The target is the CRISPR-associated endoribonuclease Cas2 from Actinomycetota.

Target sequence: MSLDDVRRYLIAYDVSDDVRRTRVAKKLESYGDRVQYSVFVVDARPAKILRLRAELTDMINQGTDSILFCDLGTLRERASRSLDVIGQGRPITGHGPAIL

Starting binder: SLEELLKELSPEDRKIILEKTRGFSPKERKEFEEVVKKVKKQFEKDHKKSLKEKGEDSELGKWDKELKGVLLFAKLMLALVRFKAEQRAKRAAK

The structures and binding effects that follow are all computed, not measured, and may be mistaken.

Trial 1. Binder A74, on helix 4, only grazes the target's L10, A12 and L68. What happens when A74Y puts an aromatic ring there?

Result: The variant scores far below the starting design, which remains the incumbent, the best design so far. No reliable bound structure emerges. A large, rigid ring probably cannot fit between this helix and the target's strands.

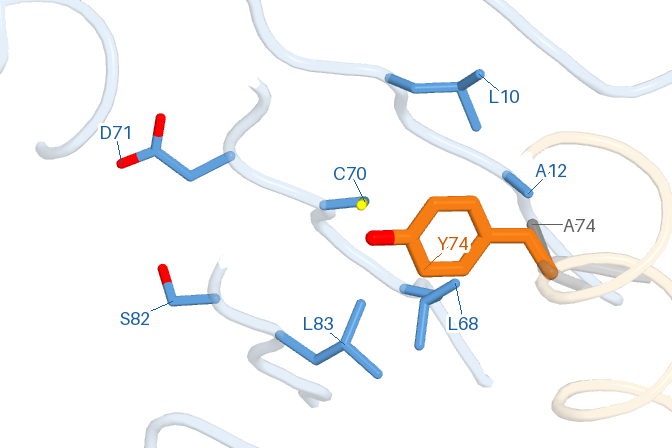
A74Y is laid onto the earlier pose near target L10, A12 and L68, with the old side chain gray, the new one orange and target residues blue. Here and below, any dashes link polar atoms that lie close in one sampled model; the text follows the consensus of the predictions, so the two can differ.

Trial 2. Further along helix 4, binder R82 forms a salt bridge with target D14. How does the shorter, neutral side chain of R82N compare?

Result: Predicted binding is much weaker, and the binder cannot be placed with confidence. Asparagine lacks both the charge and the reach of arginine, which suggests that the salt bridge is an important anchor.

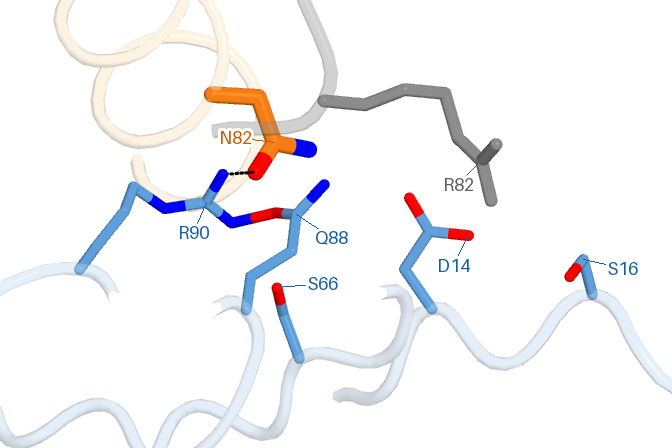
R82N is shown with target D14, S16 and S66.

Trial 3. Next door, binder V81 rests against target Q88. What does V81P do?

Result: It scores below the incumbent. The proline only brushes target Q88 and G89. Binder W63 gains contact with target V35 and V41, but binder K75 loses its hydrogen bond to target Q36 and binder A85 leaves target Q88. Proline has no backbone amide hydrogen to donate, so it may distort helix 4.

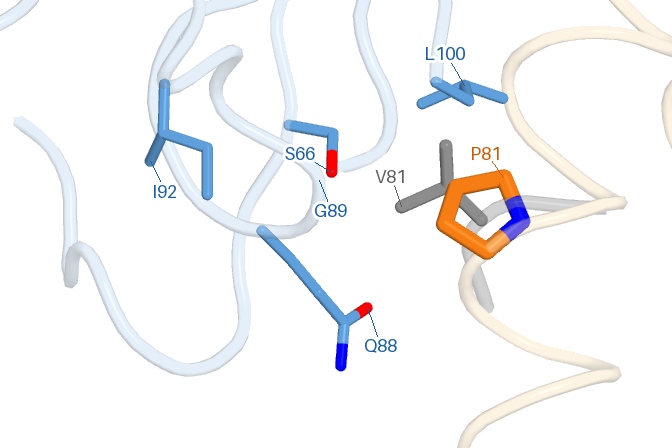
V81P is shown with target Q88, G89 and L100.

Trial 4. Binder L71 lies against target L10 and V39, while binder L78 nestles among target A12, Y13, D14, S66 and L68. How does L71W/L78M fare?

Result: The pair is predicted to bind far worse and yields no trustworthy pose. Tryptophan may be too bulky, or methionine may fill its site less snugly than leucine, but their effects cannot be separated.

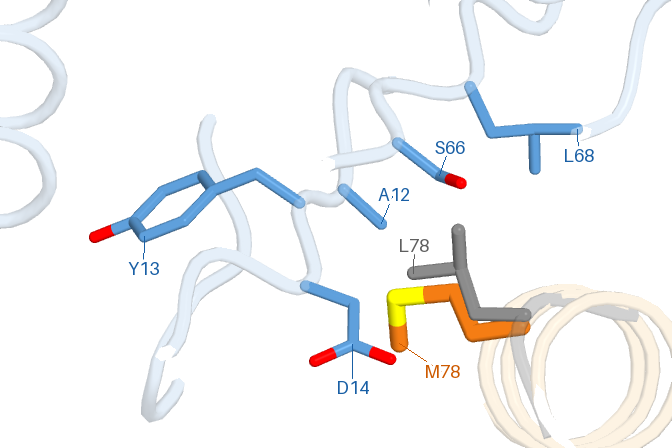
L78M is laid onto the earlier pose among target A12, Y13, D14, S66 and L68.

Trial 5. Neither R22 on the binder's helix 2 nor W63 on its helix 4 has a consistent contact with the target. What should we expect of R22K/W63I?

Result: This variant scores far above the incumbent and replaces it. Binder K22 still makes no steady contact, and I63 lightly touches target R8, V35 and V41. A smaller hydrophobic side chain may sit more easily beside these strands, but such light contacts hardly explain so large a gain, and neither mutation is tested alone.

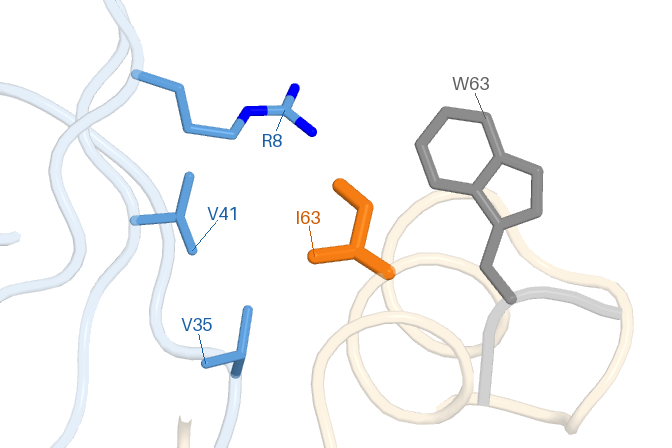
W63I is shown near target R8, V35 and V41, with the old binder laid onto the new pose.

Trial 6. Binder D13, on helix 2, makes a salt bridge with target R81, while binder K62 has no regular partner on the target. What follows when D13N/K62E removes one charge and reverses the other?

Result: Predicted binding is far weaker. N13 holds no steady contact, the binder shifts, and its K20, F73 and V81 come away from target L100, L83 and Q88, respectively. The salt bridge may help set the binder's orientation, although K62E could contribute to the loss.

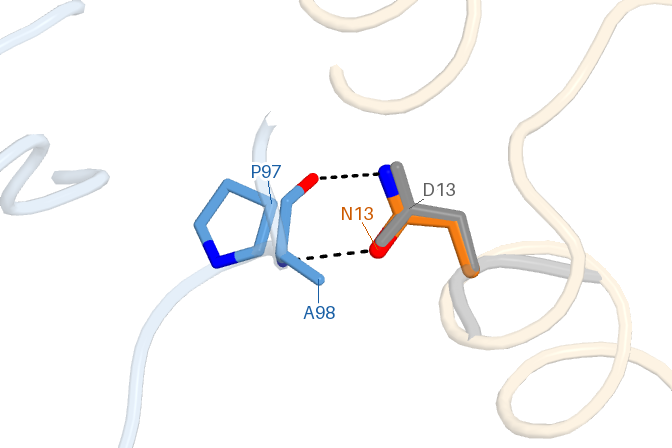
D13N is shown with target P97 and A98, with the old binder laid onto the new pose.

Trial 7. Return to binder L71, against target L10 and V39. Does it matter if L71I moves the side chain's branch closer to the backbone?

Result: The variant is predicted to bind better and becomes the incumbent. I71 keeps the same partners, while binder D46 loosens from target Q36 and binder K75 loses its hydrogen bond to the backbone of target Y37. Isoleucine's shape may suit this hydrophobic patch, though the contacts alone do not explain the gain.

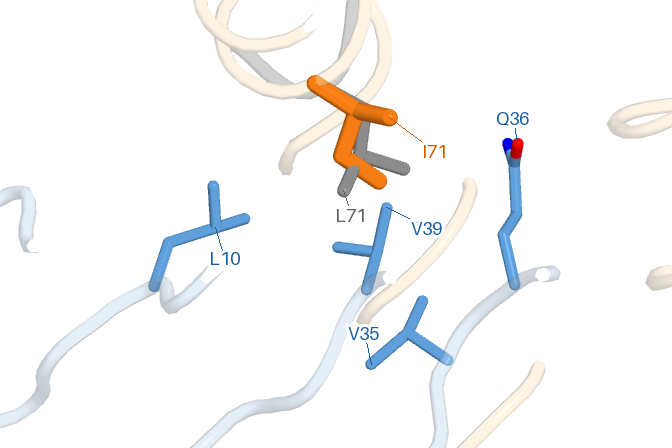
L71I is shown with target L10, V35, Q36 and V39.

Trial 8. Binder A74 sits lightly by target L10, A12 and L68, and binder R82 pairs with target D14. What if A74F/R82Y makes both aromatic?

Result: The design falls far below the incumbent, with no dependable pose. This agrees with the first two trials: a ring at 74 probably crowds the strands, and tyrosine at 82 cannot supply a positive charge. Either might be enough.

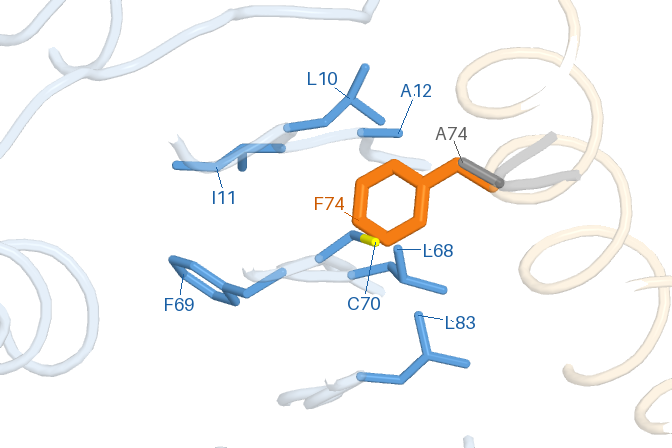
A74F is laid onto the earlier pose near target L10, A12, L68 and C70.

Trial 9. Binder I63 skims target R8, V35 and V41, and binder V70 skims target L10, C70, L72 and R81. Where does I63T/V70L land?

Result: It scores about level with the incumbent, which stays. T63 has no steady contact, while L70 settles against target L10, L72 and R81. Among other adjustments, binder I71 trades target L10 for V35, and binder L67 leaves target L72. The gains and losses may cancel.

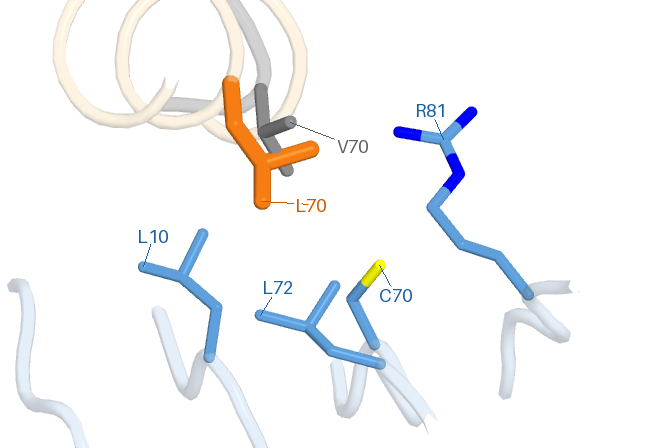
V70L is shown with target L10, C70, L72 and R81.

Trial 10. Binder L60, early in helix 4, leans on the acidic target residue D33. What comes of making it polar with L60Q?

Result: Predicted binding is essentially unchanged, and leucine is kept. Q60 finds no lasting partner, and nearby packing rearranges, with binder V70 replacing I71 against target L10. The contact with target D33 seems to contribute little.

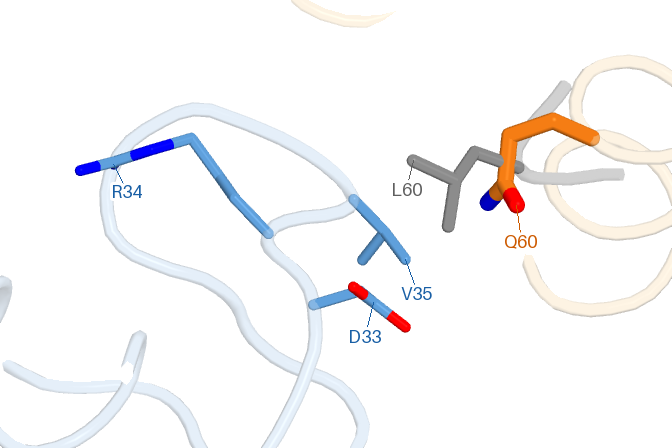
L60Q is shown with target D33, R34 and V35.

Trial 11. Take binder L60 again, beside target D33, together with binder L78 in its site among target A12, Y13, D14, S66 and L68. How does L60H/L78Y compare?

Result: It is predicted to bind much worse, and its placement is uncertain. Since position 60 tolerates glutamine, suspicion falls on the tyrosine, whose ring may not fit where leucine does. An effect of the histidine is not excluded.

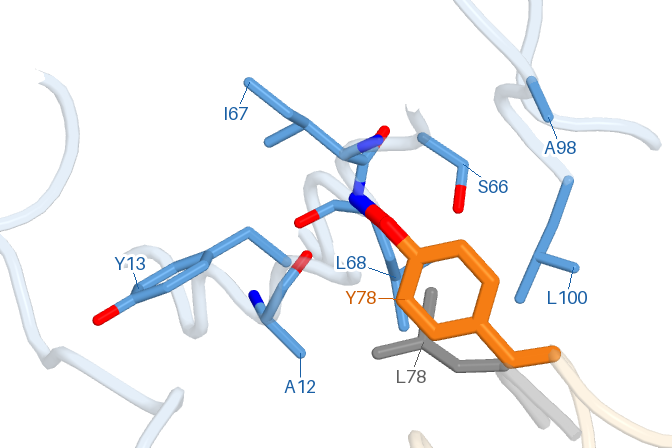
L78Y is shown with target A12, Y13, S66 and L68.

Trial 12. On helix 3, binder D46 now just reaches target Q36 and Y37, and binder H47 grazes that same Q36. What is the effect of D46Y/H47I?

Result: Predicted binding is weaker. Y46 presses on target Q36 and Y37, and binder K75 regains its bond to the Y37 backbone. However, binder S50 loses its hydrogen bond to the backbone of target V35, and binder K54 and I71 lose their packing with target V35 and L10, respectively. The new contacts may come at the expense of more useful ones.

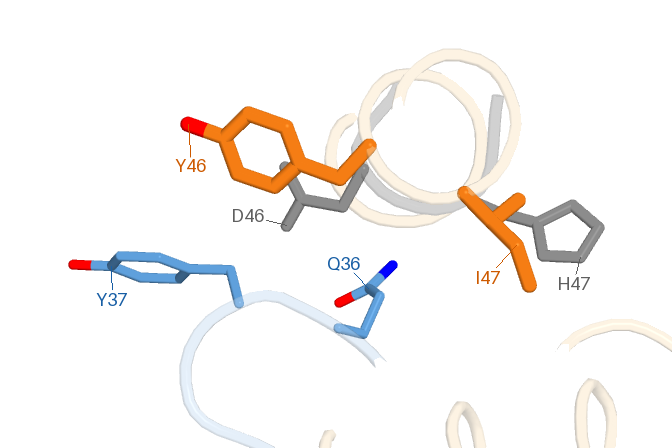
D46Y/H47I is shown with target Q36 and Y37.

Trial 13. Binder K54, on helix 3, lies against target V35 and hydrogen-bonds to its backbone, while binder D64, on helix 4, hydrogen-bonds to target Q36. What happens when K54L/D64A makes both nonpolar?

Result: Predicted binding is stronger, and this is the new incumbent. Those hydrogen bonds go, but L54 and A64 both pack against target V35. Binder D46 and S50 close onto target Q36, and binder K75 recovers its bond to the backbone of target Y37. Nonpolar neighbours plausibly suit the valine better than charges, which are costly to bury, though the credit belongs to the pair.

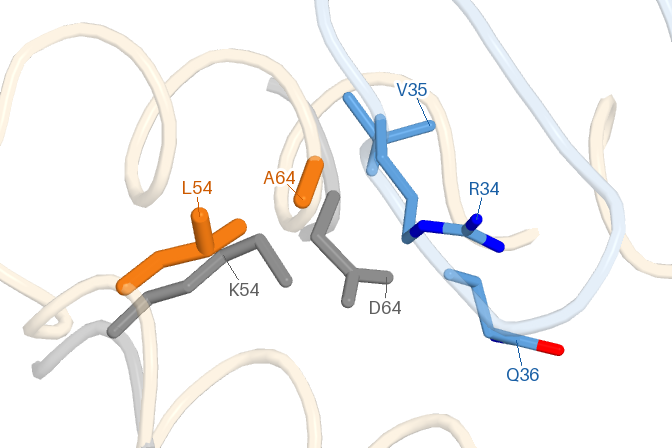
K54L/D64A is shown with target R34, V35 and Q36.

Trial 14. Binder L54 now covers target V35, and binder A74 still scarcely meets target L10, A12 and L68. How does L54V/A74M fare, shrinking one and lengthening the other?

Result: The two designs score about alike, so the incumbent stands. V54 loses steady contact, while M74 reaches target L10, I11, A12, L68 and C70. Position 74 thus appears to have room for a flexible chain, unlike a rigid ring. Any benefit may be offset by the loss at 54.

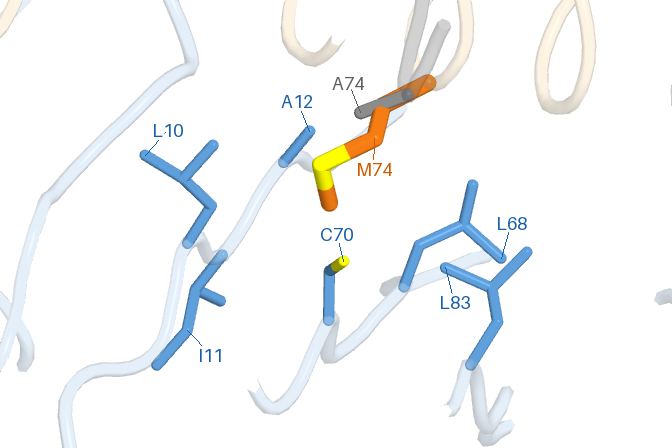
A74M is shown with target L10, I11, A12, L68 and C70.

Trial 15. Binder H47 makes glancing contact with target Q36, and binder A85, late in helix 4, rests on target Q88. What does H47N/A85N change?

Result: Predicted binding hardly moves, and neither mutation is kept. N47 still grazes target Q36, N85 has no stable contact, and binder V81 also loosens from target Q88, while binder L60 gains target V35. Packing around Q88 looks to be of secondary importance.

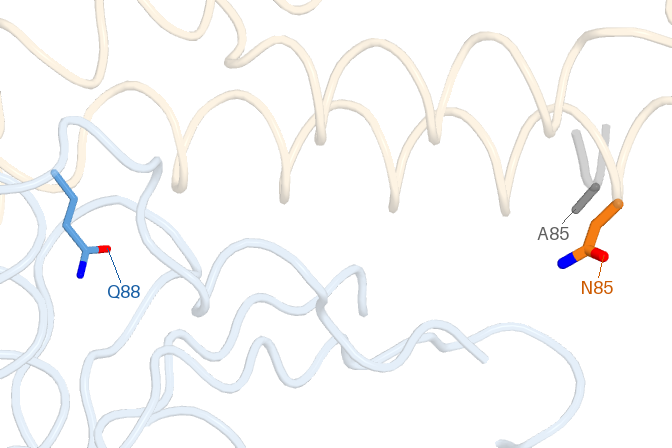
A85N is shown with target Q88.

Trial 16. Binder K20, on helix 2, lies against L100 at the target's C terminus. What would a phenyl ring do here, in K20F?

Result: The variant scores on a par with the incumbent and is not carried forward. F20 spreads over target A98, I99 and L100, and binder L80 also meets that last leucine. The added packing brings no evident gain, perhaps because a chain end is too mobile to offer a firm hold.

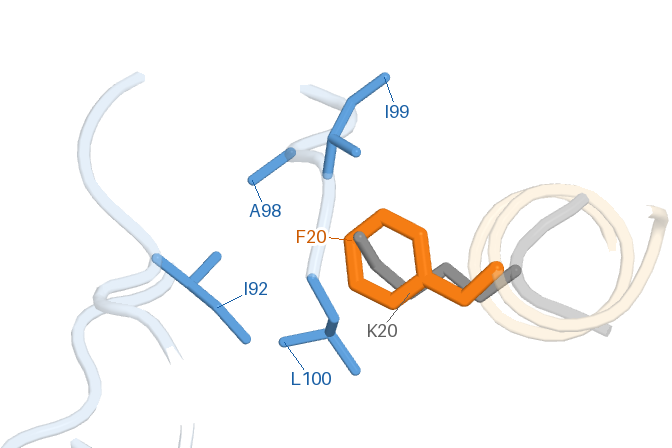
K20F is shown with target A98, I99 and L100.

Trial 17. Binder K75 hydrogen-bonds to target Q36 and to the backbone of target Y37. How does the design respond to the shorter side chain of K75T?

Result: It is predicted to bind about equally well, and lysine stays. T75 makes no consistent contact, but binder H47 picks up a hydrogen bond to target Q36. That may compensate, or the lysine's bonds may be worth little more than those it could make with water.

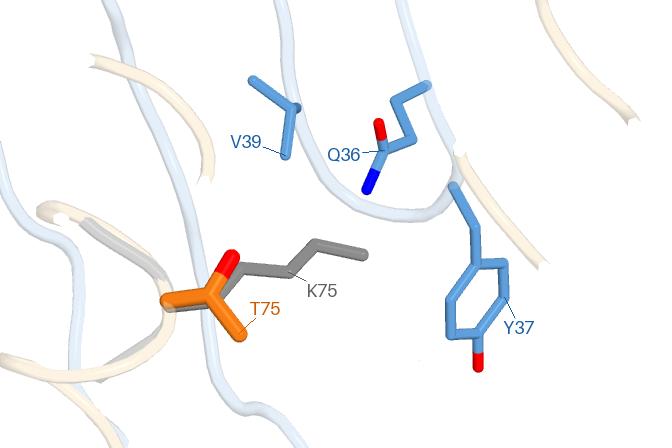
K75T is shown with target Q36, Y37 and V39.

Trial 18. Binder V70 now rests against target R81, and binder L78 remains among target A12, Y13, D14, S66 and L68. Where does V70L/L78N rank?

Result: It scores below the incumbent. L70 contacts target L10, C70, L72 and R81. N78 stays against target D14 and hydrogen-bonds to target S66 and the A12 backbone. Because V70L is part of a neutral pair in trial 9, L78N is the likelier cause: its hydrogen bonds probably fail to repay the lost hydrophobic packing.

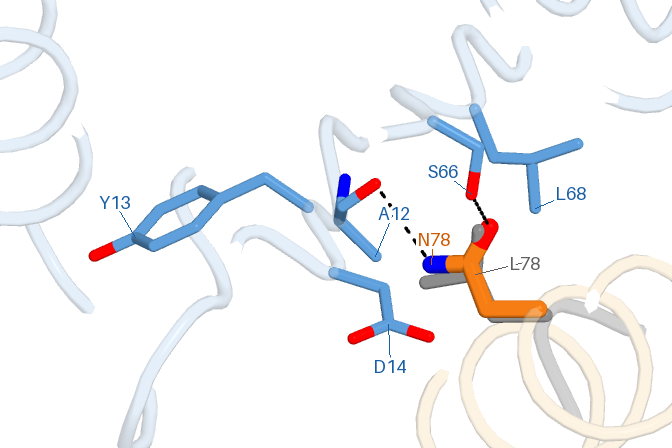
L78N is shown with target A12, Y13, D14, S66 and L68.

The best design overall is the incumbent from trial 13. It carries R22K/K54L/W63I/D64A/L71I, has a confidently modelled interface, and is predicted to bind far better than the start.

Final binder: SLEELLKELSPEDRKIILEKTKGFSPKERKEFEEVVKKVKKQFEKDHKKSLKELGEDSELGKIAKELKGVILFAKLMLALVRFKAEQRAKRAAK

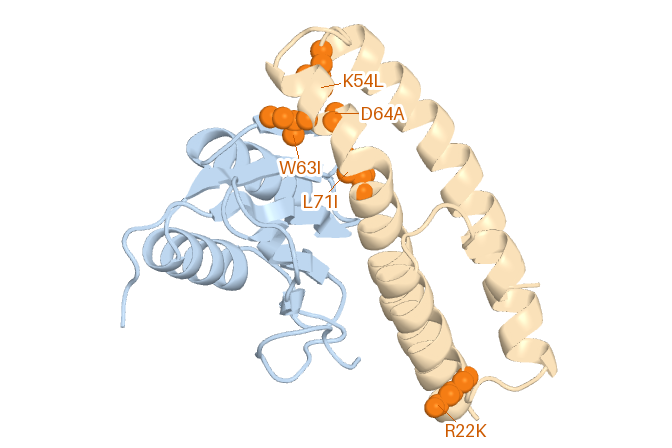
The final complex is shown with the target pale blue, the binder pale orange and the side chains that differ from the start as orange spheres.

What, then, does this target want from a binder? The predictions favor a helix that lays aliphatic side chains across its strands: isoleucine at binder position 71 against target L10 and V39, leucine at 78 by target A12 and L68, and alanine, or possibly methionine, at 74. They also favor keeping the salt bridge from binder R82 to target D14 and, less certainly, the one from binder D13 to target R81.

Around target V35, the favored binder residues are nonpolar L54, I63 and A64, although each arrives as part of a double mutation. Binder positions 20, 47, 60, 70, 75 and 85 each tolerate at least one substitution, and extra contacts there need not strengthen predicted binding.

The predictions argue against an aromatic ring at binder position 74, proline at 81 and loss of the arginine at 82. On the less direct evidence of paired mutations, they also discourage large rings at 71 and 78, a polar side chain at 78, and the combination D46Y/H47I.